Nanobody recognition of a bacterial MGMT family protein

The target is a bacterial MGMT family protein with this sequence: MEQHKRKQPHTFEAIWQLARQIPFGRVTTYGRLARLAGDPRLSRVVGYAMHGAPPDVPCHRVVNRQGELSDAFSPLGKATHRALLEAEGVPFLPDGRVDLKAVLWPRP

The starting nanobody, numbered sequentially along its chain, is: EVQLLESGGGLVQPGGSLRLSCAASGFTISRYIMSWVRQAPGKGPEWVSGIYWYGNIKYYADSVKGRFTISRDNSKNTLYLQMNSLRAEDTAVYYCARIGGGGSKGGLHYRGQGTLVTVSS

Predicted starting complex, target first:
């Protein structure tokens, strides 16, 4: 019997379901979402999952640990990402990073 | 097949108004975040406005707040941009776009050919 074997939600669907729980006006990081998915070392996998996400997954609410915007949002990369977060009332620091202290999703 | 067709551009004097339309086919606009993007001659593209798939959340760039209104008519699968109090700086080709989450390549394929708005005396 596998003593410590628990299924890790490594599938993209599991990651998407976790991302859907991020509240309006809040953000989390790739690393924190990976931790919630069962393995904090899987931040890259979370990134890939966001890349292919269905339209109802709020990918814009996931940022890197410095609060930097992603170039991956179409059509205008970081400008699109910023616009989506501003529409939710997310504040930004003067240098353009998300003010994580204000809006980081507390504990999932 | 996904298509977006913008219309309603033209020549208008400063202070005037125009209403842009974007007819969508091949997908349901209310299931996506939809946006308007513009590109002035010799400039890079600029995000103008967006409308979320759920709820009535709308976003406007600071340069157009109070003058432009985004809306949609789900029964016609059509997105609109009402532009009032137009200024010379609003001169651009305006594109309708479907927002792609997380770098989805589908978003890059889903903008129209654009409609030209010229604001000039």
């Amino acid at each position: 019997m596998e003593q410590h074997k628990r299924k890790q939600p490594h599938t993209f669907e599991a990651i998407w379901q976790l991302a859907r729980q991020i509240p309006f006006g809040r953000v989390t990081t790739y690393g924190r979402l990976a931790r919630l998915a069962g393995d904090p070392r899987l931040s890259r996998v979370v990134g890939y999952a966001m890349h292919g996400a269905p339209p109802d997954v709020p990918c814009h609410r996931v940022v890197n640990r410095q609060g930097e915007l992603s170039d991956a949002f179409s059509p205008l990369g970081k400008a699109t990402h910023r616009a989506l977060l501003e529409a939710e009332g997310v504040p930004f620091l003067p240098d353009g990073r998300v003010d994580l202290k204000a809006v980081l999703w507390p504990r999932p | 097949e996904v298509q977006l067709l913008e219309s309603g551009g033209g020549l208008v004097q400063p202070g005037g108004s125009l209403r842009l339309s974007c007819a969508a086919s091949g997908f349901t606009i209310s299931r996506y975040i939809m946006s308007w993007v513009r590109q002035a001659p010799g400039k890079g593209p600029e995000w103008v406005s967006g409308i979320y798939w759920y709820g009535n959340i709308k976003y406007y760039a600071d340069s157009v707040k109070g003058r432009f209104t985004i809306s949609r008519d789900n029964s016609k699968n059509t997105l609109y941009l009402q532009m009032n109090s137009l200024r010379a700086e609003d001169t651009a080709v305006y594109y309708c776009a479907r927002i792609g989450g997380g770098g989805s390549k589908g978003g890059l394929h889903y903008r129209g050919q654009g409609t030209l708005v010229t604001v000039s005396s």

All structures and effects on binding described here are computed by a model, not measured.

The first design, R31S + Y59H, ranks far worse than the starting nanobody. Y59, in CDR2, originally lies against the target's helical residues A83 and A87 and hydrogen-bonds to E86, whereas R31, in CDR1, only grazes target P55. After the change, the model cannot place the binder reliably. The smaller, more polar histidine may cover the two alanines poorly, although its effect is not separated from that of R31S.

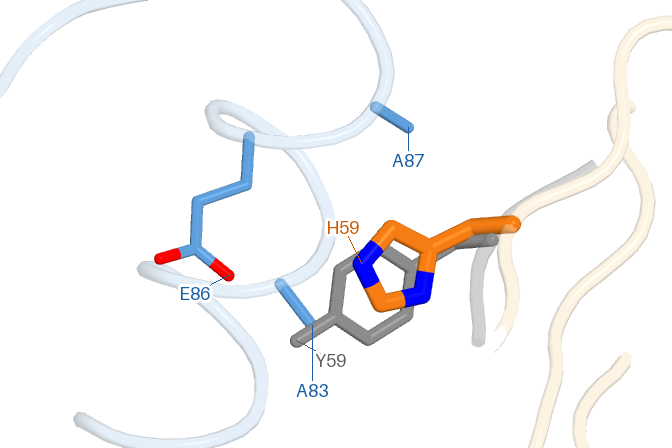
Y59H is shown beside target A83, E86 and A87, with the old side chain gray, the new one orange and the target's residues blue. These views use one predicted model apiece and draw its polar contacts as dashes; the text goes by what most predictions agree on, which may be fewer bonds.

With Y52R + G103I + L108I, predicted affinity decreases sharply and no dependable complex emerges. In the starting design, Y52 of CDR2 rests on target L84, A87 and E88 and hydrogen-bonds to E88 and the L84 backbone. The two CDR3 positions offer little or no contact. Arginine could in principle pair with a glutamate, but it probably cannot reproduce the fit of a rigid ring tipped with a hydroxyl.

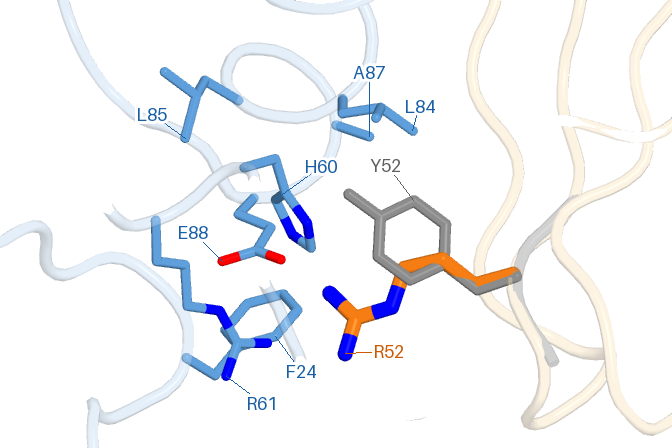
Y52R is laid onto the earlier design's pose among target F24, H60, R61, L84, A87 and E88.

Y52N + Y59V + G103Y is predicted to diminish binding greatly. It removes both tyrosines that face the target helix around A87, and it adds a bulky ring where the binder's G103 skims target H51, A72 and F73. The resulting pose is uncertain. Asparagine and valine are plausibly too short to replace the tyrosines, and CDR3 may also be crowded.

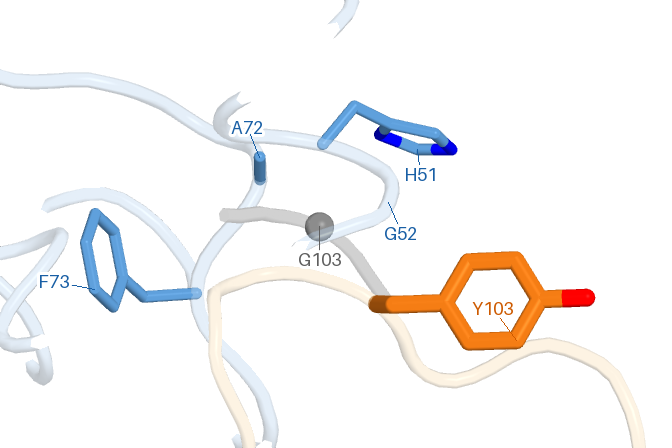
G103Y is shown with target H51, G52, A72 and F73.

R31K + N56S + S104G leaves predicted binding about the same, so the starting nanobody remains the current lead. Lysine preserves the positive charge at position 31 and its light touch on target P55. Binder position 56 has no lasting contact either way, and position 104 goes from brushing target H51, A72 and S74 to brushing only H51. These peripheral sites appear to tolerate mild changes.

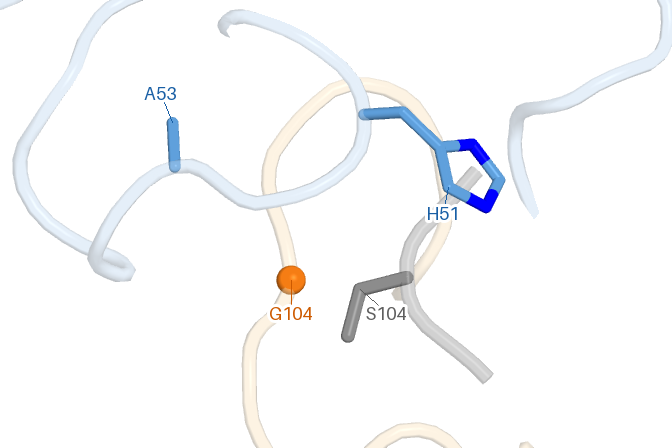
S104G is shown near target H51 and A53.

For W53T + A97L, the modelled interaction gets much weaker. W53 of CDR2 originally leans on target D56, and A97, at the base of CDR3, just reaches target P75. The variant has no trustworthy pose. Threonine gives up a broad aromatic surface while leucine adds bulk where room may be limited, and either could be responsible.

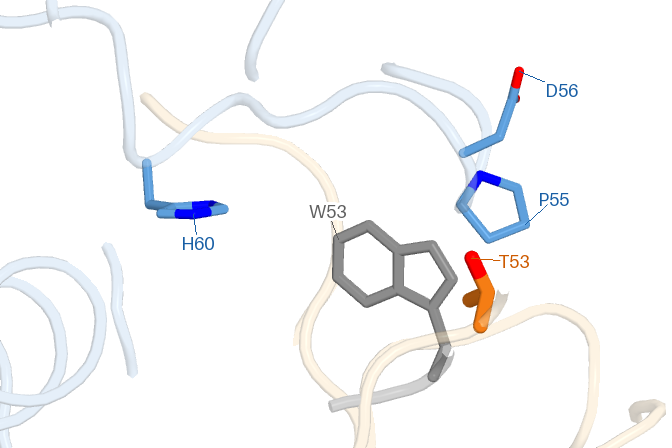
W53T is shown with target P55, D56 and H60.

Predicted binding is far weaker with W53I + Y59R. The design removes the ring that meets target D56 and the ring that covers target A83 and A87, and the model no longer settles on a complex. Isoleucine is hydrophobic but lacks tryptophan's flat face, and a charged arginine seems a poor partner for two alanines.

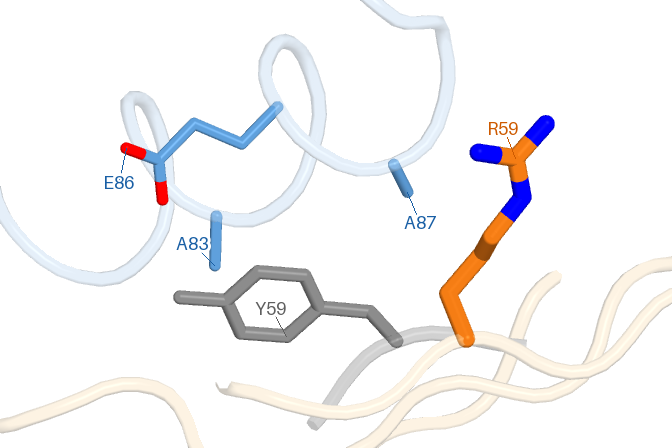
Y59R is shown against target A83, E86 and A87.

The design Y32V + I99L + G107E ranks far worse. In the current lead, Y32 of CDR1 sits on target P55, I99 of CDR3 meets target T80 and L84, and G107 has no steady partner. The variant cannot be positioned with confidence. Aromatic rings pack well on proline, so losing Y32 is a plausible cause, but altered branching at 99 or the new charge may contribute.

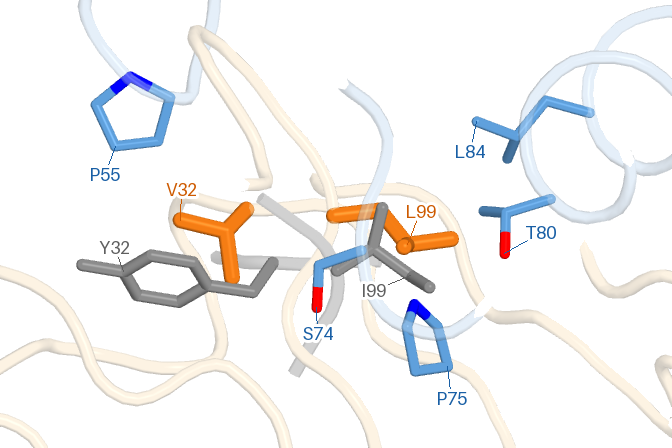
I99L and Y32V are shown with target P55, S74, P75, T80 and L84.

I99V + K105G is predicted to boost binding and becomes the current lead. Where isoleucine pressed on target T80 and L84, the shorter valine touches them only lightly, along with S74 and P75. Position 105 has no persistent contact before or after. A backbone-to-backbone hydrogen bond appears between binder G100 and target S74, suggesting that a smaller side chain, a more flexible loop, or both let CDR3 settle against the target.

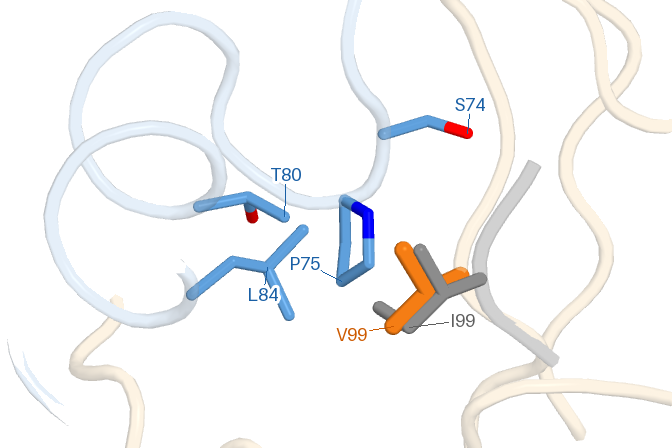
I99V is shown among target S74, P75, T80 and L84.

Predicted affinity decreases when Y52L + R98G + G102N is added to this lead. Leucine cannot make the tyrosine's hydrogen bonds to target L84 and E88, and it only skims the helix. Positions 98 and 102 remain marginal contacts. Binder I57 gains packing on target A87, but G100 loses a hydrogen bond to target S74. Hydrophobicity alone seems insufficient at position 52, though the CDR3 substitutions may share the cost.

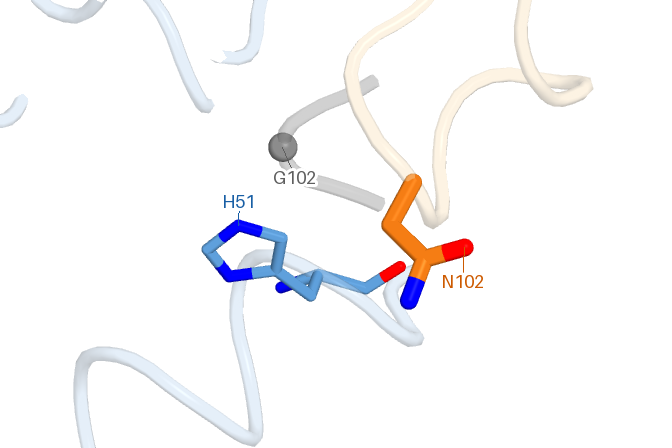
G102N is shown near target H51, with the old binder laid onto the new pose.

Y52Q + G100N + H109G ranks worse than the current lead. Glutamine retains a hydrogen bond to target E88 but loses the ring's packing and the bond to the L84 backbone. N100 keeps the main-chain link to target S74, G109 now grazes that serine, and binder Y59 loses its bond to target E86. Together with the leucine variant, this suggests that position 52 benefits from both a ring and a polar tip.

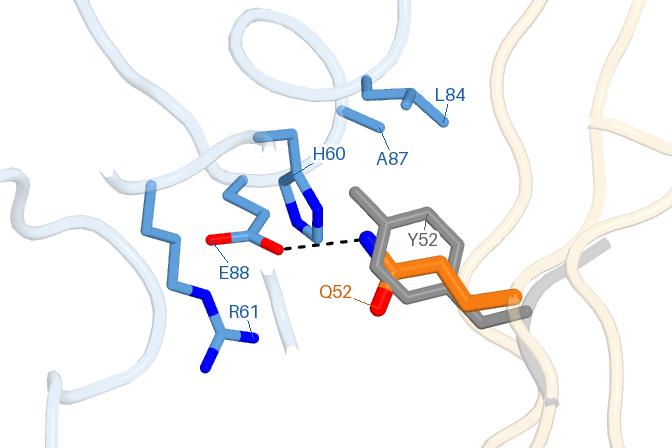
Y52Q is shown with target H60, R61, L84, A87 and E88.

The modelled interaction gets far weaker with Y52R + G105V + G106Q, and the binder's placement becomes unreliable. Neither glycine has a steady target contact in the current lead, so the loss of Y52 from target L84 and E88 is the most direct explanation. That agrees with the earlier arginine design, although replacing two glycines could also restrict CDR3.

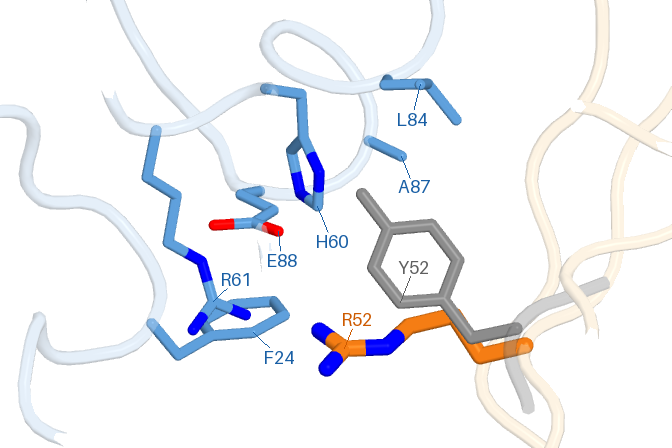
Y52R is superimposed on the earlier design's pose beside target F24, H60, R61, L84, A87 and E88.

R98Y + G103V brings a large decrease in predicted affinity. Position 98 still just reaches target S74, while position 103, which skirted target M50 through A53, now brushes only H51. The clearer losses lie elsewhere: G100 gives up its hydrogen bonds to target S74, and framework W47 leaves target T80. Bulkier residues probably reshape CDR3, showing how positions with little contact of their own can matter.

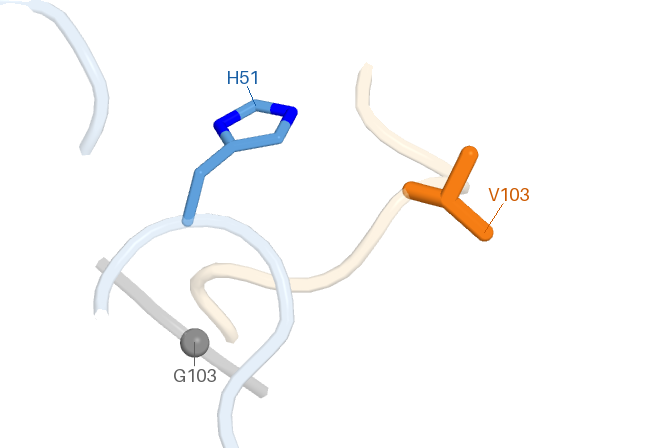
G103V is shown beside target H51, with the old binder laid onto the new pose.

With R98W + G102E + H109T, predicted binding is weaker. Tryptophan makes only glancing contact with target S74 and P75, and T109 has no steady partner. Glutamate loses the light contacts that G102 made with target M50, H51, A72 and F73, perhaps because a charged side chain fits poorly there. Binder Y59 gains packing on target L84 but loses its bond to E86, and W47 parts from target T80.

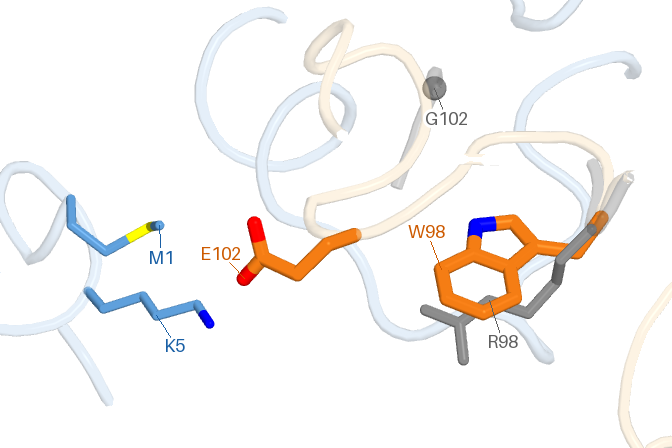
G102E and R98W are shown with target M1 and K5, with the old binder laid onto the new pose.

Predicted affinity increases with I57V + G101S + H109G, which becomes the current lead. G101 merely brushed target A72 and F73, whereas serine hydrogen-bonds to the target's M50 backbone and nestles against its C59 and F73. V57 keeps the contact with target F24 and adds A87, and G109 lightly meets target S74. The small hydroxyl side chain finding a backbone partner is an attractive explanation, but none of the three substitutions is tested alone.

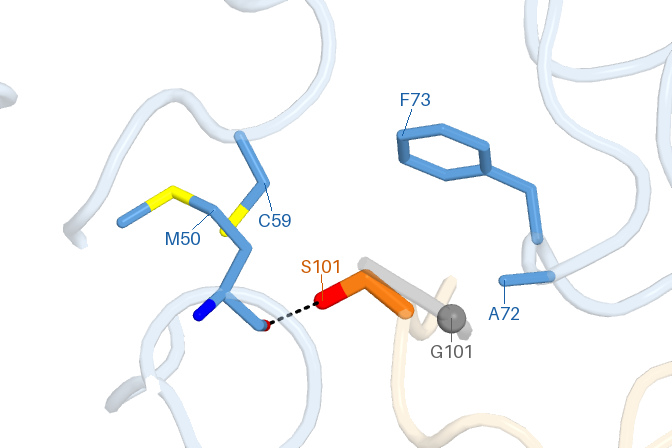
G101S is shown among target M50, C59, A72 and F73.

R31K + G100D + S104G ranks about level with the current lead and is not carried forward. D100 makes the same backbone hydrogen bond to target S74 as glycine, an interaction that needs no particular side chain. K31 grazes target D56 as well as P55, and position 104 has no stable contact in either form.

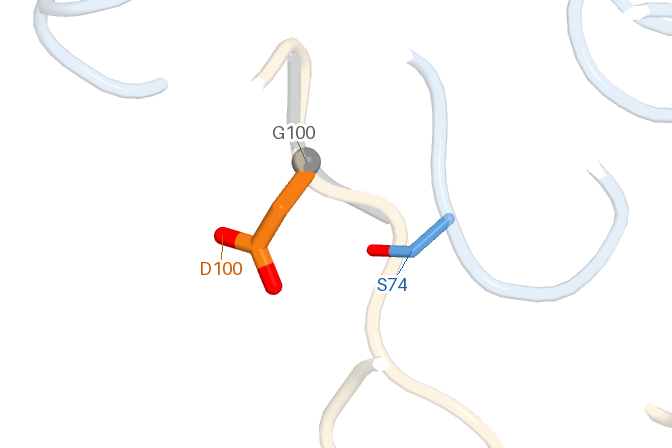
G100D is shown beside target S74.

Y59A + V99W + S101D is predicted to diminish binding severely, leaving no credible pose. Alanine removes the ring from target A83, E86 and A87. Tryptophan puts a very large group where valine fits against target T80. Aspartate brings a charge beside target C59 and F73 and cannot donate a hydrogen bond to the M50 backbone as a serine hydroxyl can. Any of these could account for the result.

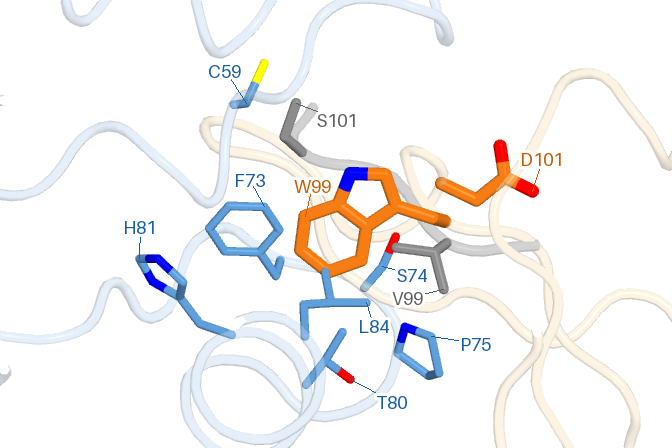
V99W and S101D are laid onto the earlier design's pose among target C59, F73, S74, P75, T80, H81 and L84.

With I29F + R31K + G100D, the modelled interaction gets stronger, and all three substitutions are kept. Position 29 in CDR1 has no steady target contact before or after, K31 grazes target P55 and D56, and D100 preserves the backbone bond to target S74. Meanwhile W47 loses its packing on target L76, W53 its packing on target P58, and Y59 its bond to target E86, so the contacts do not explain the gain. Because R31K + G100D was neutral alongside S104G, an indirect effect of F29 on the shape of CDR1 is one possibility.

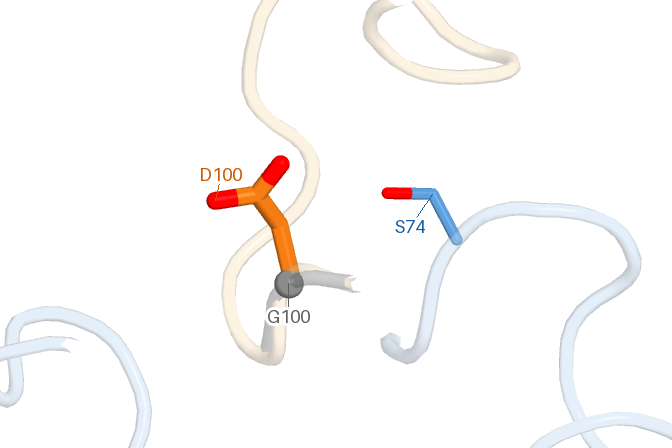
G100D is shown with target S74.

This design is the best overall and ranks far better than the start. It carries I29F + R31K + I57V + I99V + G100D + G101S + K105G + H109G, and its interface is predicted with confidence. Its sequence is: EVQLLESGGGLVQPGGSLRLSCAASGFTFSKYIMSWVRQAPGKGPEWVSGIYWYGNVKYYADSVKGRFTISRDNSKNTLYLQMNSLRAEDTAVYYCARVDSGGSGGGLGYRGQGTLVTVSS

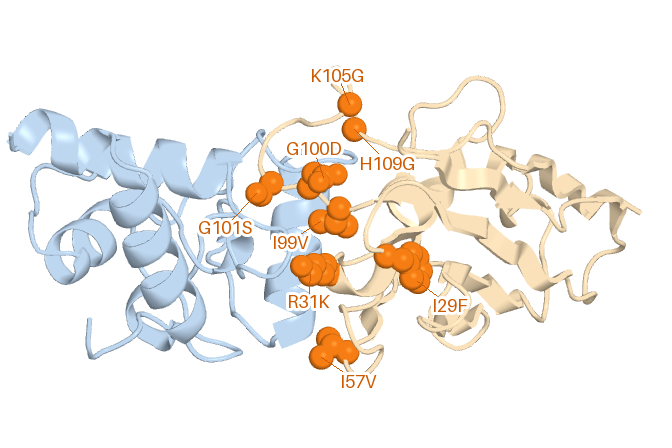
The whole final complex is shown with the target pale blue, the binder pale orange and the side chains that differ from the start as orange spheres.

The predictions favor a binder that covers the target helix from A83 to E88 with tyrosines. In the final model, Y52 lies on target L84 and E88 and hydrogen-bonds to H60, E88 and the L84 backbone. Y59 covers target A83, L84 and A87, and its bond to E86 appears dispensable. Aromatic residues also seem to suit the target's P55 and D56, which are met by Y32 and W53. Every design that replaces one of these four rings ranks worse, although always in company with other substitutions.

Nonpolar side chains complete this surface, with I33 on target L84, V57 on F24 and A97 on P75. The framework takes part too, placing V37 and P45 against target L76 and W47 against A83, though these three are never varied.

In CDR3, the predictions favor mostly small residues that let the main chain approach the target. V99 fits against target T80, S101 offers a hydroxyl near the M50 backbone, and the backbones of D100, G102 and G103 hydrogen-bond to target S74, H51 and A72, respectively. Mild changes at binder positions 31, 56 and 104 are tolerated. For strong predicted binding, the changes to avoid are removal of the four CDR rings, replacement of R98, large side chains at 99 or 103, and negative charge at 101 or 102, bearing in mind that each is seen only in combination.